Reshaping a minibinder against MJ0859

A methionine sits beside a leucine in a loop of MJ0859, an uncharacterized protein from Methanocaldococcus jannaschii. This protein is the target for a ranked series of variants of a helical, 88-residue minibinder. All structures and binding effects described here are computed, and none is measured.

Target sequence: MNIMRIPRLYVENAEKHEGRKVVIENGGKVIKFLDKDEEYEGDGKVLYQVIYDDFDNYVLMGTVTKDMIIEYEVGGVRQITYIKKGTKLLEIPAEGYKVYPIVDFGCRILGGHRIAALQSRKGDIRFVNTPVNGIVLFLKEVPAKRENYVFYILPEEEIKFEEE

Starting binder sequence: SKELRKEIRKIIARAMDFMRSNERDEKELDEINEEFIEILQKLIDEYGKEEFEDKKDLGEKYLDKGKKIKALVFIGAYLHRYLKEVEQ

Predicted complex (target, then binder):
């Protein structure tokens, strides 16, 4: 059984550092992870852990507003993704009477492939496709009268560093 | 409605500037969200579409829960999409 853990999200200029930290060099390569009470003396940039479910607080109109690191872990396999402030994400809405996500956060996707199925009240099925290759960074369930999701996709051409 | 679209473009730019800032200006955040709600009300008054009412209600629910940043991001994204659709 693969156990999918809640990803860890680190951002620059977080108000408080109640949790872990990550130090990155220019270009986003991770130097080290720190516990909340560890100090760092060096030229690296410190990012602070925040709540992953608040990911969309750091994206406005598809633009990432803070440097961030996301640490995904599925079945013990780590994936570290760096997203630079100013990066353009693709936000793909999926709204319908019922919405069935086909992919989830941390998944790689290929252009033209289906990422969600939409079902009408009459039972008709339509599909939402991704136009790009990339990584699903976050899948947001939006409060609405109908089921409503937004896929936040990092396009492949925007991937700077990805470590396991 | 050209004037309203201009208002929307201005407040979206203001929201982006706020979100990219390293400072936490709670007064600016409140002002942006108040204007977002006012703009949605103007769209409701002018066009009467249920969609505008739904988005205003959802934005206000975020604000009622104290989730001011989520309200800003939610309304800003919607109004930006609205502008792109009506200007094509």
């Amino acid at each position: 059984m693969n156990i999918m853990r809640i990803p860890r999200l680190y951002v620059e200029n977080a108000e408080k550092h109640e949790g872990r930290k990550v130090v990155i060099e220019n270009g986003g390569k991770v130097i080290k992870f720190l516990d909340k009470d560890e100090e760092y003396e060096g030229d690296g940039k410190v990012l602070y852990q925040v709540i992953y479910d608040d990911f969309d607080n750091y994206v406005l109109m598809g633009t990432v507003t803070k440097d961030m690191i996301i640490e995904y872990e599925v079945g013990g396999v780590r994936q570290i993704t760096y997203i630079k402030k100013g990066t353009k994400l693709l936000e793909i809405p999926a709204e319908g009477y019922k919405v069935y996500p086909i992919v989830d956060f941390g998944c790689r996707i290929l252009g033209g492939h289906r990422i969600a199925a939409l079902q009408s009240r009459k039972g008709d099925i339509r599909f939402v496709n991704t136009p790009v290759n990339g990584i699903v960074l976050f899948l947001k369930e939006v409060p609405a009268k109908r089921e409503n999701y937004v896929f936040y996709i990092l396009p492949e051409e925007e991937i700077k560093f990805e470590e396991e | 409605s050209k004037e309203l679209r201009k208002e929307i473009r201005k407040i979206i730019a203001r929201a982006m500037d706020f979100m990219r800032s390293n400072e936490r200006d709670e007064k600016e955040l409140d002002e942006i969200n108040e204007e977002f709600i006012e703009i949605l009300q103007k769209l409701i008054d002018e066009y009467g579409k249920e969609e505008f009412e739904d988005k205003k209600d959802l934005g206000e629910k975020y604000l009622d829960k104290g989730k001011k940043i989520k309200a800003l991001v939610f309304i800003g994204a919607y109004l930006h999409r609205y502008l792109k659709e009506v200007e094509q």

Each candidate is made from the working design, meaning the best so far, and compared with it. Mutations are always in the binder.

Problem: The starting binder has no reliable placement on the target, so Arg81, in helix 4, has no assignable partner. How would R81K change the binder's engagement with the target?

Solution: It leaves predicted engagement about the same. Exchanging one positive side chain for another does not settle the placement, and the start remains the working design.

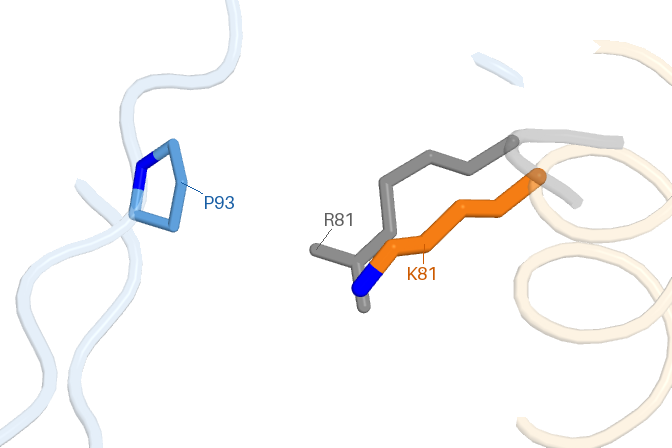
R81K near target Pro93, with the old side chain in gray, the new one in orange and the target's residues in blue. These views use one predicted model apiece and draw its polar contacts as dashes; the text counts only contacts that most of the models share.

Problem: Leu58, in binder helix 3, likewise has no assignable partner. Is L58Y bad news for binding?

Solution: No, it is very good news: predicted binding improves greatly. The binder now takes a definite position, with Tyr58 lying against target Pro143 and Ala144 and hydrogen bonding to the Ala144 backbone. Tyrosine probably suits this loop because it offers both a flat ring for proline and a hydroxyl, which leucine lacks. L58Y is carried forward.

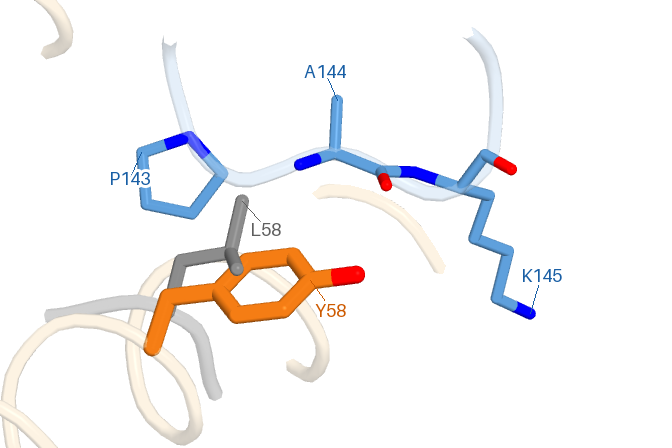
L58Y with target Pro143, Ala144 and Lys145.

Problem: Ala15, in binder helix 1, just grazes target Leu60. True or false: relative to the working design, A15W would favor binding.

Solution: False; it is predicted to disfavor binding strongly. The binder no longer has a dependable placement, suggesting that there is no room for tryptophan so close to Leu60. Alanine stays.

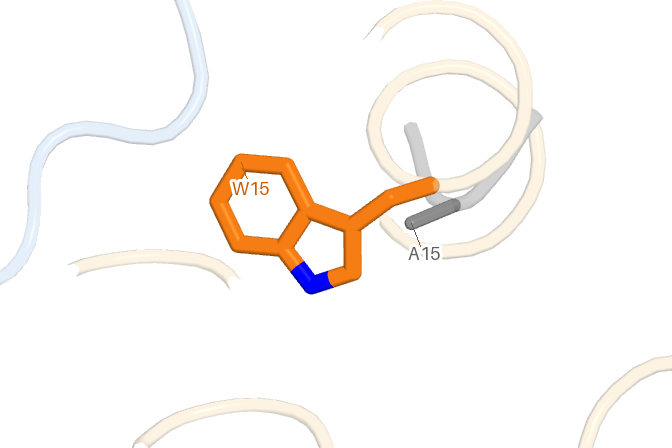
A15W, with the old binder laid onto the new pose and no target residue near enough to draw.

Problem: Met16, in binder helix 1, rests on target Leu60 and Thr63. Indicate whether M16Q raises, lowers or preserves binding.

Solution: It lowers predicted binding. Glutamine touches target Leu60 and Met61 but leaves Thr63, and neighboring binder residues lose contacts with target Thr65 and Lys66. A polar amide is probably a poor substitute for methionine on this largely nonpolar patch. Met16 is retained.

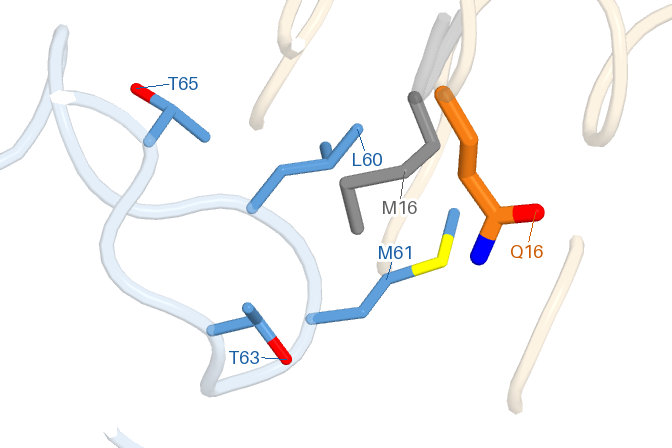
M16Q with target Leu60, Met61, Thr63 and Thr65.

Problem: Glu60, in binder helix 3, makes no consistent contact with the target. True or false: E60M changes binding very little.

Solution: True, according to the prediction. Methionine finds no steady partner either, which may explain the result despite small packing shifts elsewhere. The mutation is set aside.

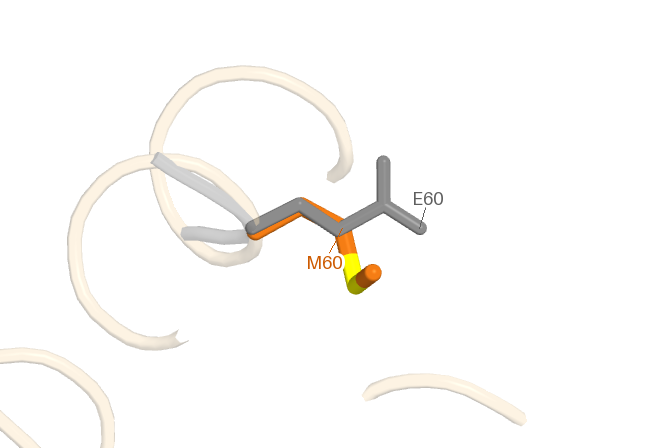
E60M, with no target residue near enough to draw.

Problem: Arg24, in a binder loop, forms a salt bridge with target Glu15. Is R24Y an upgrade?

Solution: No, the prediction makes it more of a sidegrade. Tyrosine leans against Glu15, so packing may compensate for the lost charge pair, or that pair may be worth little. Arg24 stays.

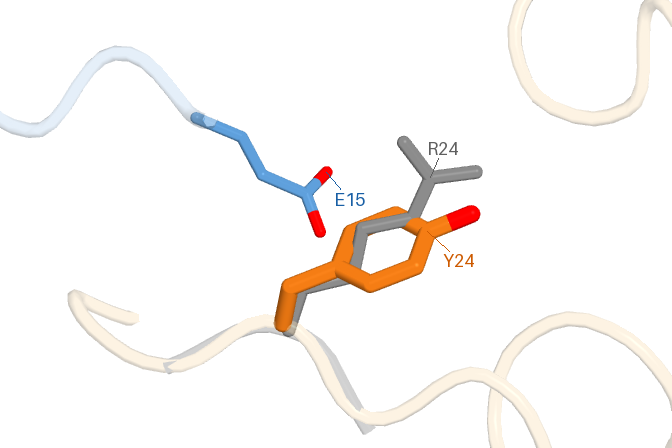
R24Y with target Glu15.

Problem: The binder's Asp54, in helix 3, lies against target Lys145 and forms a salt bridge with it. How would D54E change engagement?

Solution: It leaves modelled engagement essentially unchanged. The longer glutamate still touches Lys145 but trades the salt bridge for a hydrogen bond to its backbone, apparently an even exchange. This candidate is not adopted.

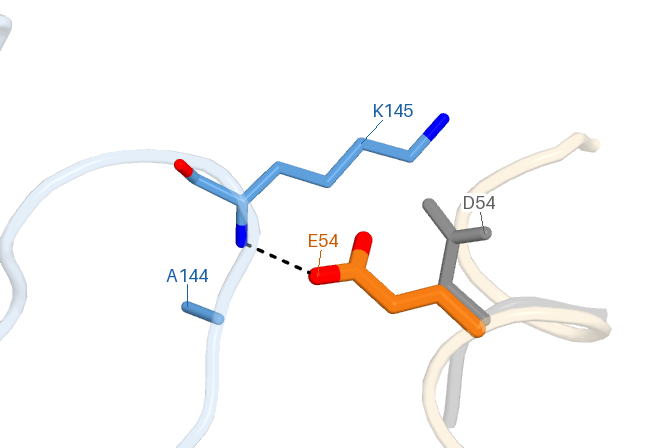
D54E with target Ala144 and Lys145.

Problem: Binder Tyr58 contacts target Pro143 and Ala144, while His80, in binder helix 4, rests on target Met61. Are Y58D and H80F together bad news for binding?

Solution: Yes, they are bad news for predicted binding. Asp58 still touches Pro143 but loses both the packing and the hydrogen bond at Ala144, and binder Phe74 parts from Pro143. Phe80 keeps the Met61 contact. Losing tyrosine is a plausible cause, but the paired mutations cannot be judged separately. Neither is kept.

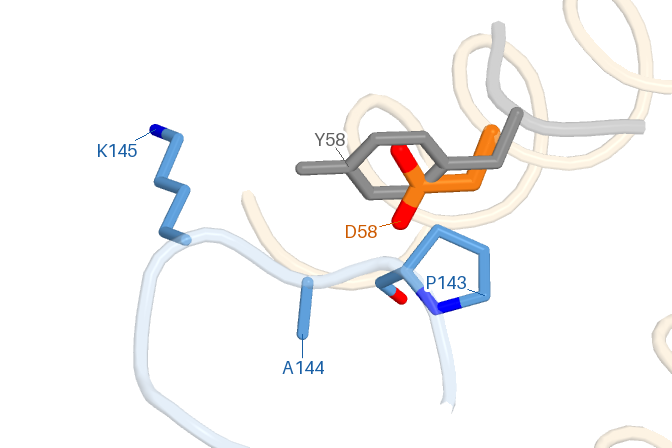
Y58D with target Pro143, Ala144 and Lys145.

Problem: Lys70, in binder helix 4, forms salt bridges with the target's Asp54 and Asp56 and a hydrogen bond with its Asn57. True or false: K70R would favor binding.

Solution: False; computed binding is about the same. Arginine keeps both salt bridges and hydrogen bonds to the backbone of target Asp53 instead of Asn57, but it also approaches the positive target Lys140. Gains and losses may cancel, and lysine remains.

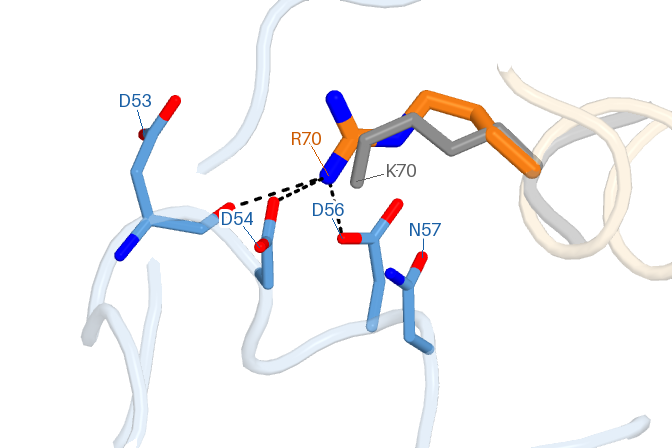
K70R with target Asp53, Asp54, Asp56 and Asn57.

Problem: Met19, in binder helix 1, nestles against target Leu60 and Thr65. Indicate whether M19Y raises, lowers or preserves binding.

Solution: It lowers predicted binding sharply, and the binder's placement becomes uncertain. A broad, rigid ring probably cannot fit where flexible methionine does. Met19 is retained.

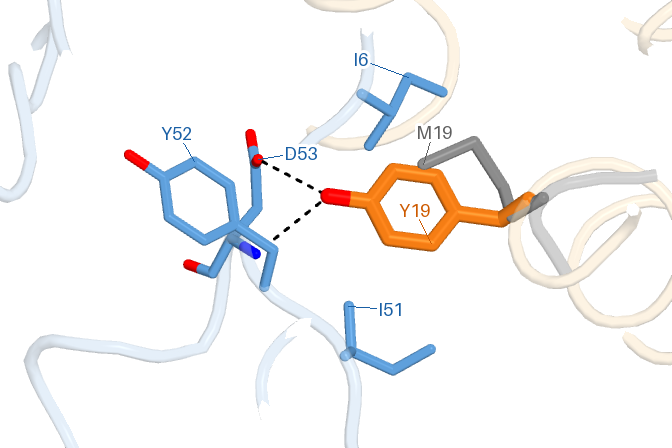
M19Y, with the old binder laid onto the new pose and target Ile6, Ile51, Tyr52 and Asp53 shown.

Problem: The binder's loop residue Arg24 still pairs with target Glu15. True or false: compared with the working design, R24K changes binding very little.

Solution: False; modelled binding deteriorates. Lysine loses the Glu15 contact and sits near target Lys66, another positive charge. Repulsion may contribute, since uncharged tyrosine gives up the salt bridge without a similar cost. Arginine stays.

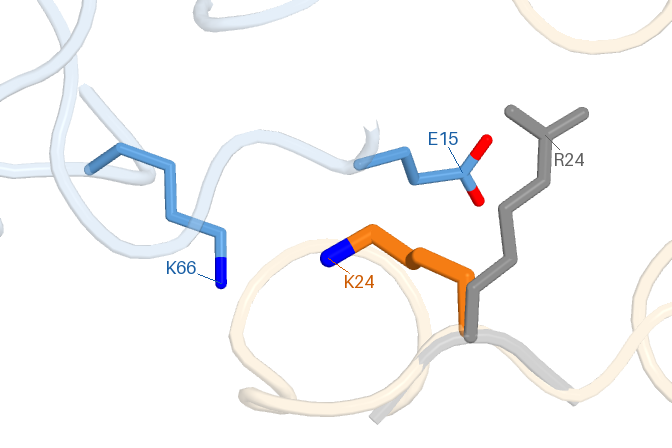
R24K with target Glu15 and Lys66.

Problem: Arg20, in binder helix 1, touches target Thr65 and makes a backbone hydrogen bond to target Lys85, while binder Asp54 pairs with target Lys145. Is R20M together with D54E an upgrade?

Solution: Yes, a large predicted upgrade. Met20 keeps the backbone bond and spreads across target Thr63, Thr65 and Lys85, while Glu54 touches Lys145 and bonds to its backbone. Because D54E alone changes little, R20M probably supplies the gain, although the two may cooperate. Methionine seems well suited to the threonine methyl groups and lysine's hydrocarbon stem. Both mutations join the working design.

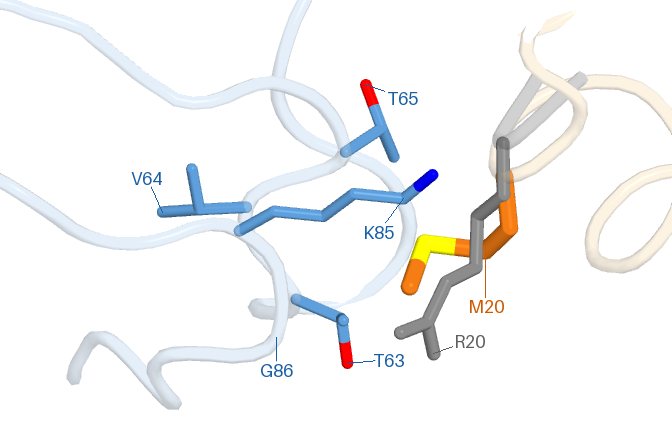
R20M with target Thr63, Val64, Thr65, Lys85 and Gly86.

Problem: Asp64, in binder helix 3, has no lasting target contact. How would D64E change engagement?

Solution: It leaves predicted engagement much as it is. Glutamate carries the same charge and also lacks a regular partner, so the target probably meets the same surface. Asp64 remains.

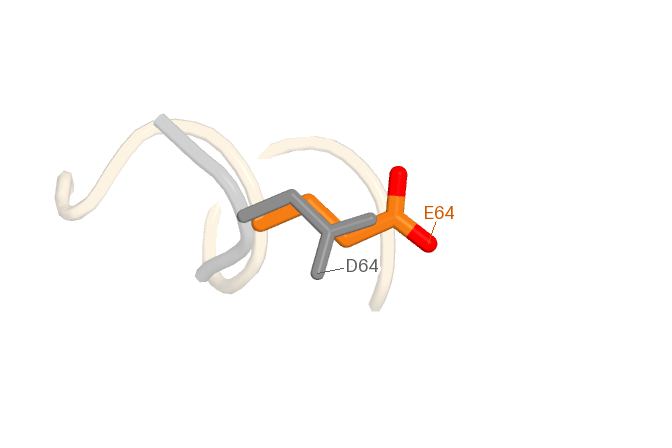
D64E, with no target residue close enough to show.

Problem: Binder Ala15, in helix 1, only brushes target Leu60. Is A15Y bad news for binding?

Solution: Yes, very bad news in the prediction. The binder shifts to a different pose, where Tyr15 makes only glancing contact with target Ile51. Together with the tryptophan result, this suggests that the position needs a small side chain. Alanine is kept.

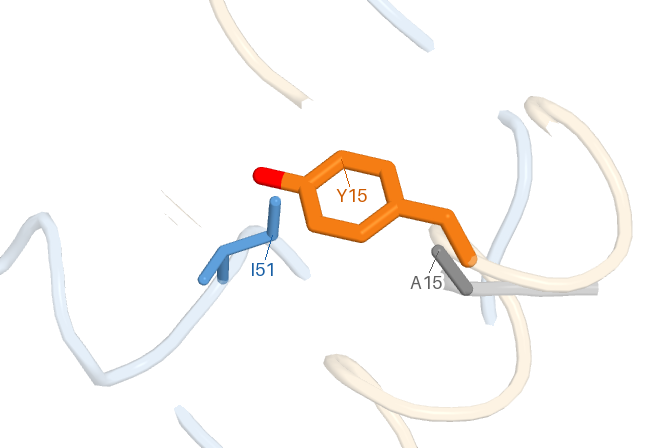
A15Y, with the old binder laid onto the new pose and target Ile51 shown.

Problem: His80, in binder helix 4, sits against target Met61. True or false: relative to the working design, H80L would favor binding.

Solution: False; it is expected to disfavor binding greatly. The binder sits differently, and Leu80 has no stable target contact. Histidine and phenylalanine both reach Met61, so a flat ring may matter here, though phenylalanine's own effect is unknown. His80 stays.

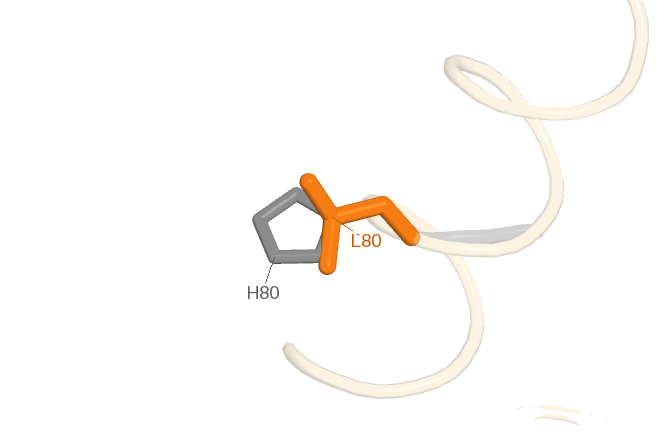
H80L, with the old binder laid onto the new pose and no target residue within drawing range.

Problem: Binder Lys70, in helix 4, engages target Asp54, Asp56 and Asn57. Indicate whether K70Y raises, lowers or preserves binding.

Solution: It roughly preserves computed binding. The salt bridges go, but tyrosine hydrogen bonds to target Asp54 and the Asp53 backbone and lies against Asp54 and Asn57. Since lysine, arginine and tyrosine fare alike, hydrogen bonding and packing can apparently stand in for positive charge here. The working design keeps lysine.

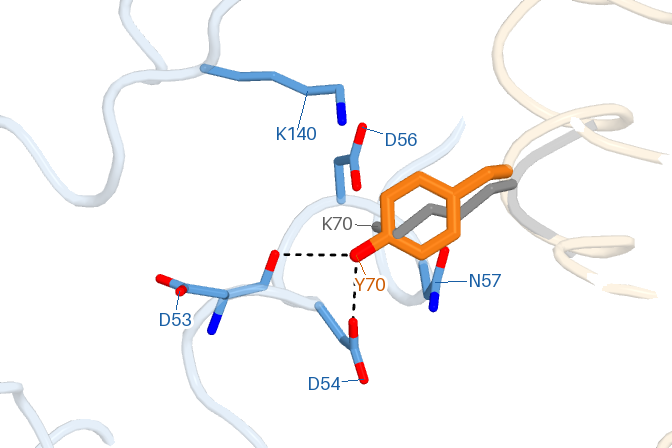
K70Y with target Asp53, Asp54, Asp56, Asn57 and Lys140.

Problem: Ile12, in binder helix 1, touches target Met61. True or false: I12L changes binding very little.

Solution: False; predicted binding improves. Leucine still touches Met61, binder Met16 now reaches it too, and binder Lys70 gains packing against target Asn57. Moving the side chain's branch one carbon outward may let the helix settle more snugly. I12L is carried forward.

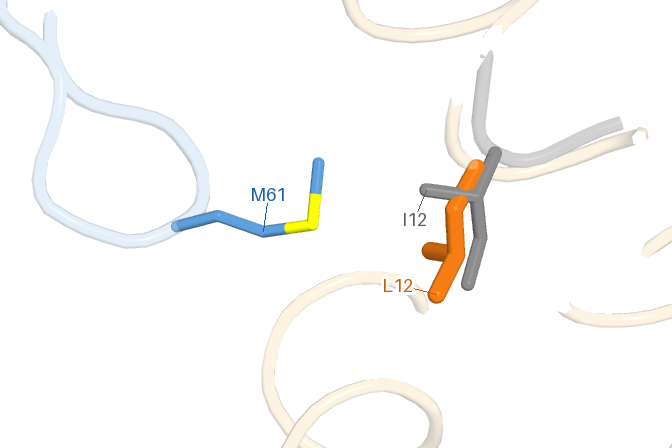
I12L with target Met61.

Problem: Binder Leu12 rests on target Met61, and Arg81, in binder helix 4, now forms a salt bridge with target Glu95. Is L12I together with R81K an upgrade?

Solution: No, a slight predicted downgrade. Ile12 still meets Met61, but Lys81 has no steady partner, binder Met16 loses Met61, and binder Met20 loses target Thr63. Undoing I12L could account for the decline by itself, so the salt bridge's value remains unclear. Neither mutation is kept.

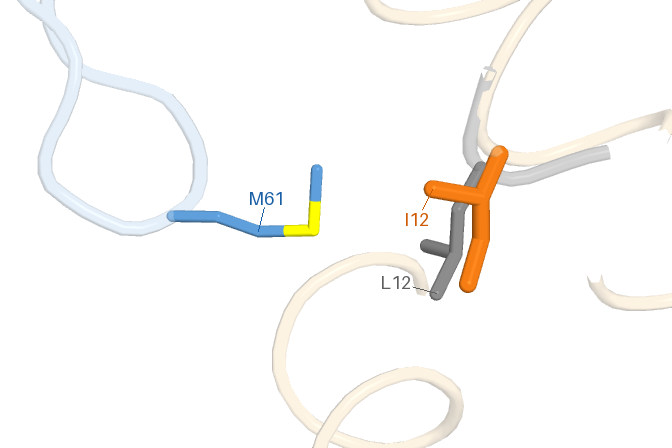
L12I with target Met61.

The best design overall carries I12L, R20M, D54E and L58Y. It has a confidently modelled interface and is predicted to bind far better than the start.

Final binder sequence: SKELRKEIRKILARAMDFMMSNERDEKELDEINEEFIEILQKLIDEYGKEEFEEKKDYGEKYLDKGKKIKALVFIGAYLHRYLKEVEQ

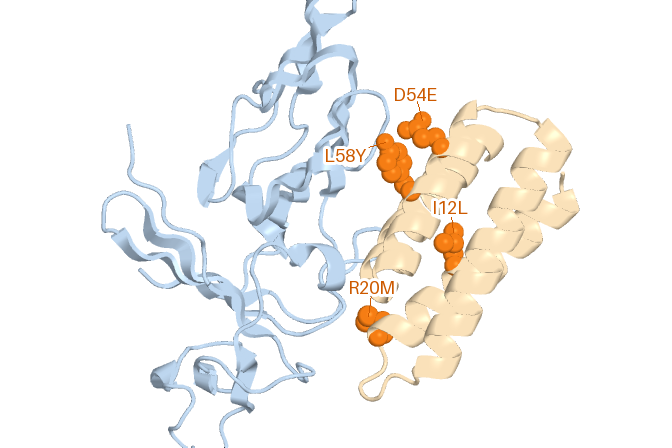
The whole final complex, with the target in pale blue, the binder in pale orange and the side chains that differ from the start as orange spheres.

The predictions favor a binder that covers the target loop from Leu60 to Thr65 with pliable nonpolar side chains: leucine at binder position 12 and methionine at 16, 19 and 20, with a small alanine at 15. From helix 4, binder Leu72 meets target Leu60 and binder His80 sets a ring against target Met61.

At the target's Pro143 to Lys145 loop, they favor tyrosine at binder position 58, whose ring packing persists in the final model although its hydrogen bond does not. Binder Tyr62 and Phe74 add rings around Pro143, while binder Glu50 and Glu54 engage Lys145. The target's acidic Asp54 and Asp56 patch accepts lysine, arginine or tyrosine, all hydrogen bond donors, at binder position 70. The mutations tried at binder positions 60 and 64, which lack steady contacts, make little predicted difference.

The changes to avoid, as modelled, are bulky aromatics at binder positions 15 and 19, glutamine at 16, lysine at 24 and leucine at 80. Above all, the predictions favor close nonpolar packing on the target's methionine loop and an aromatic ring against its proline loop.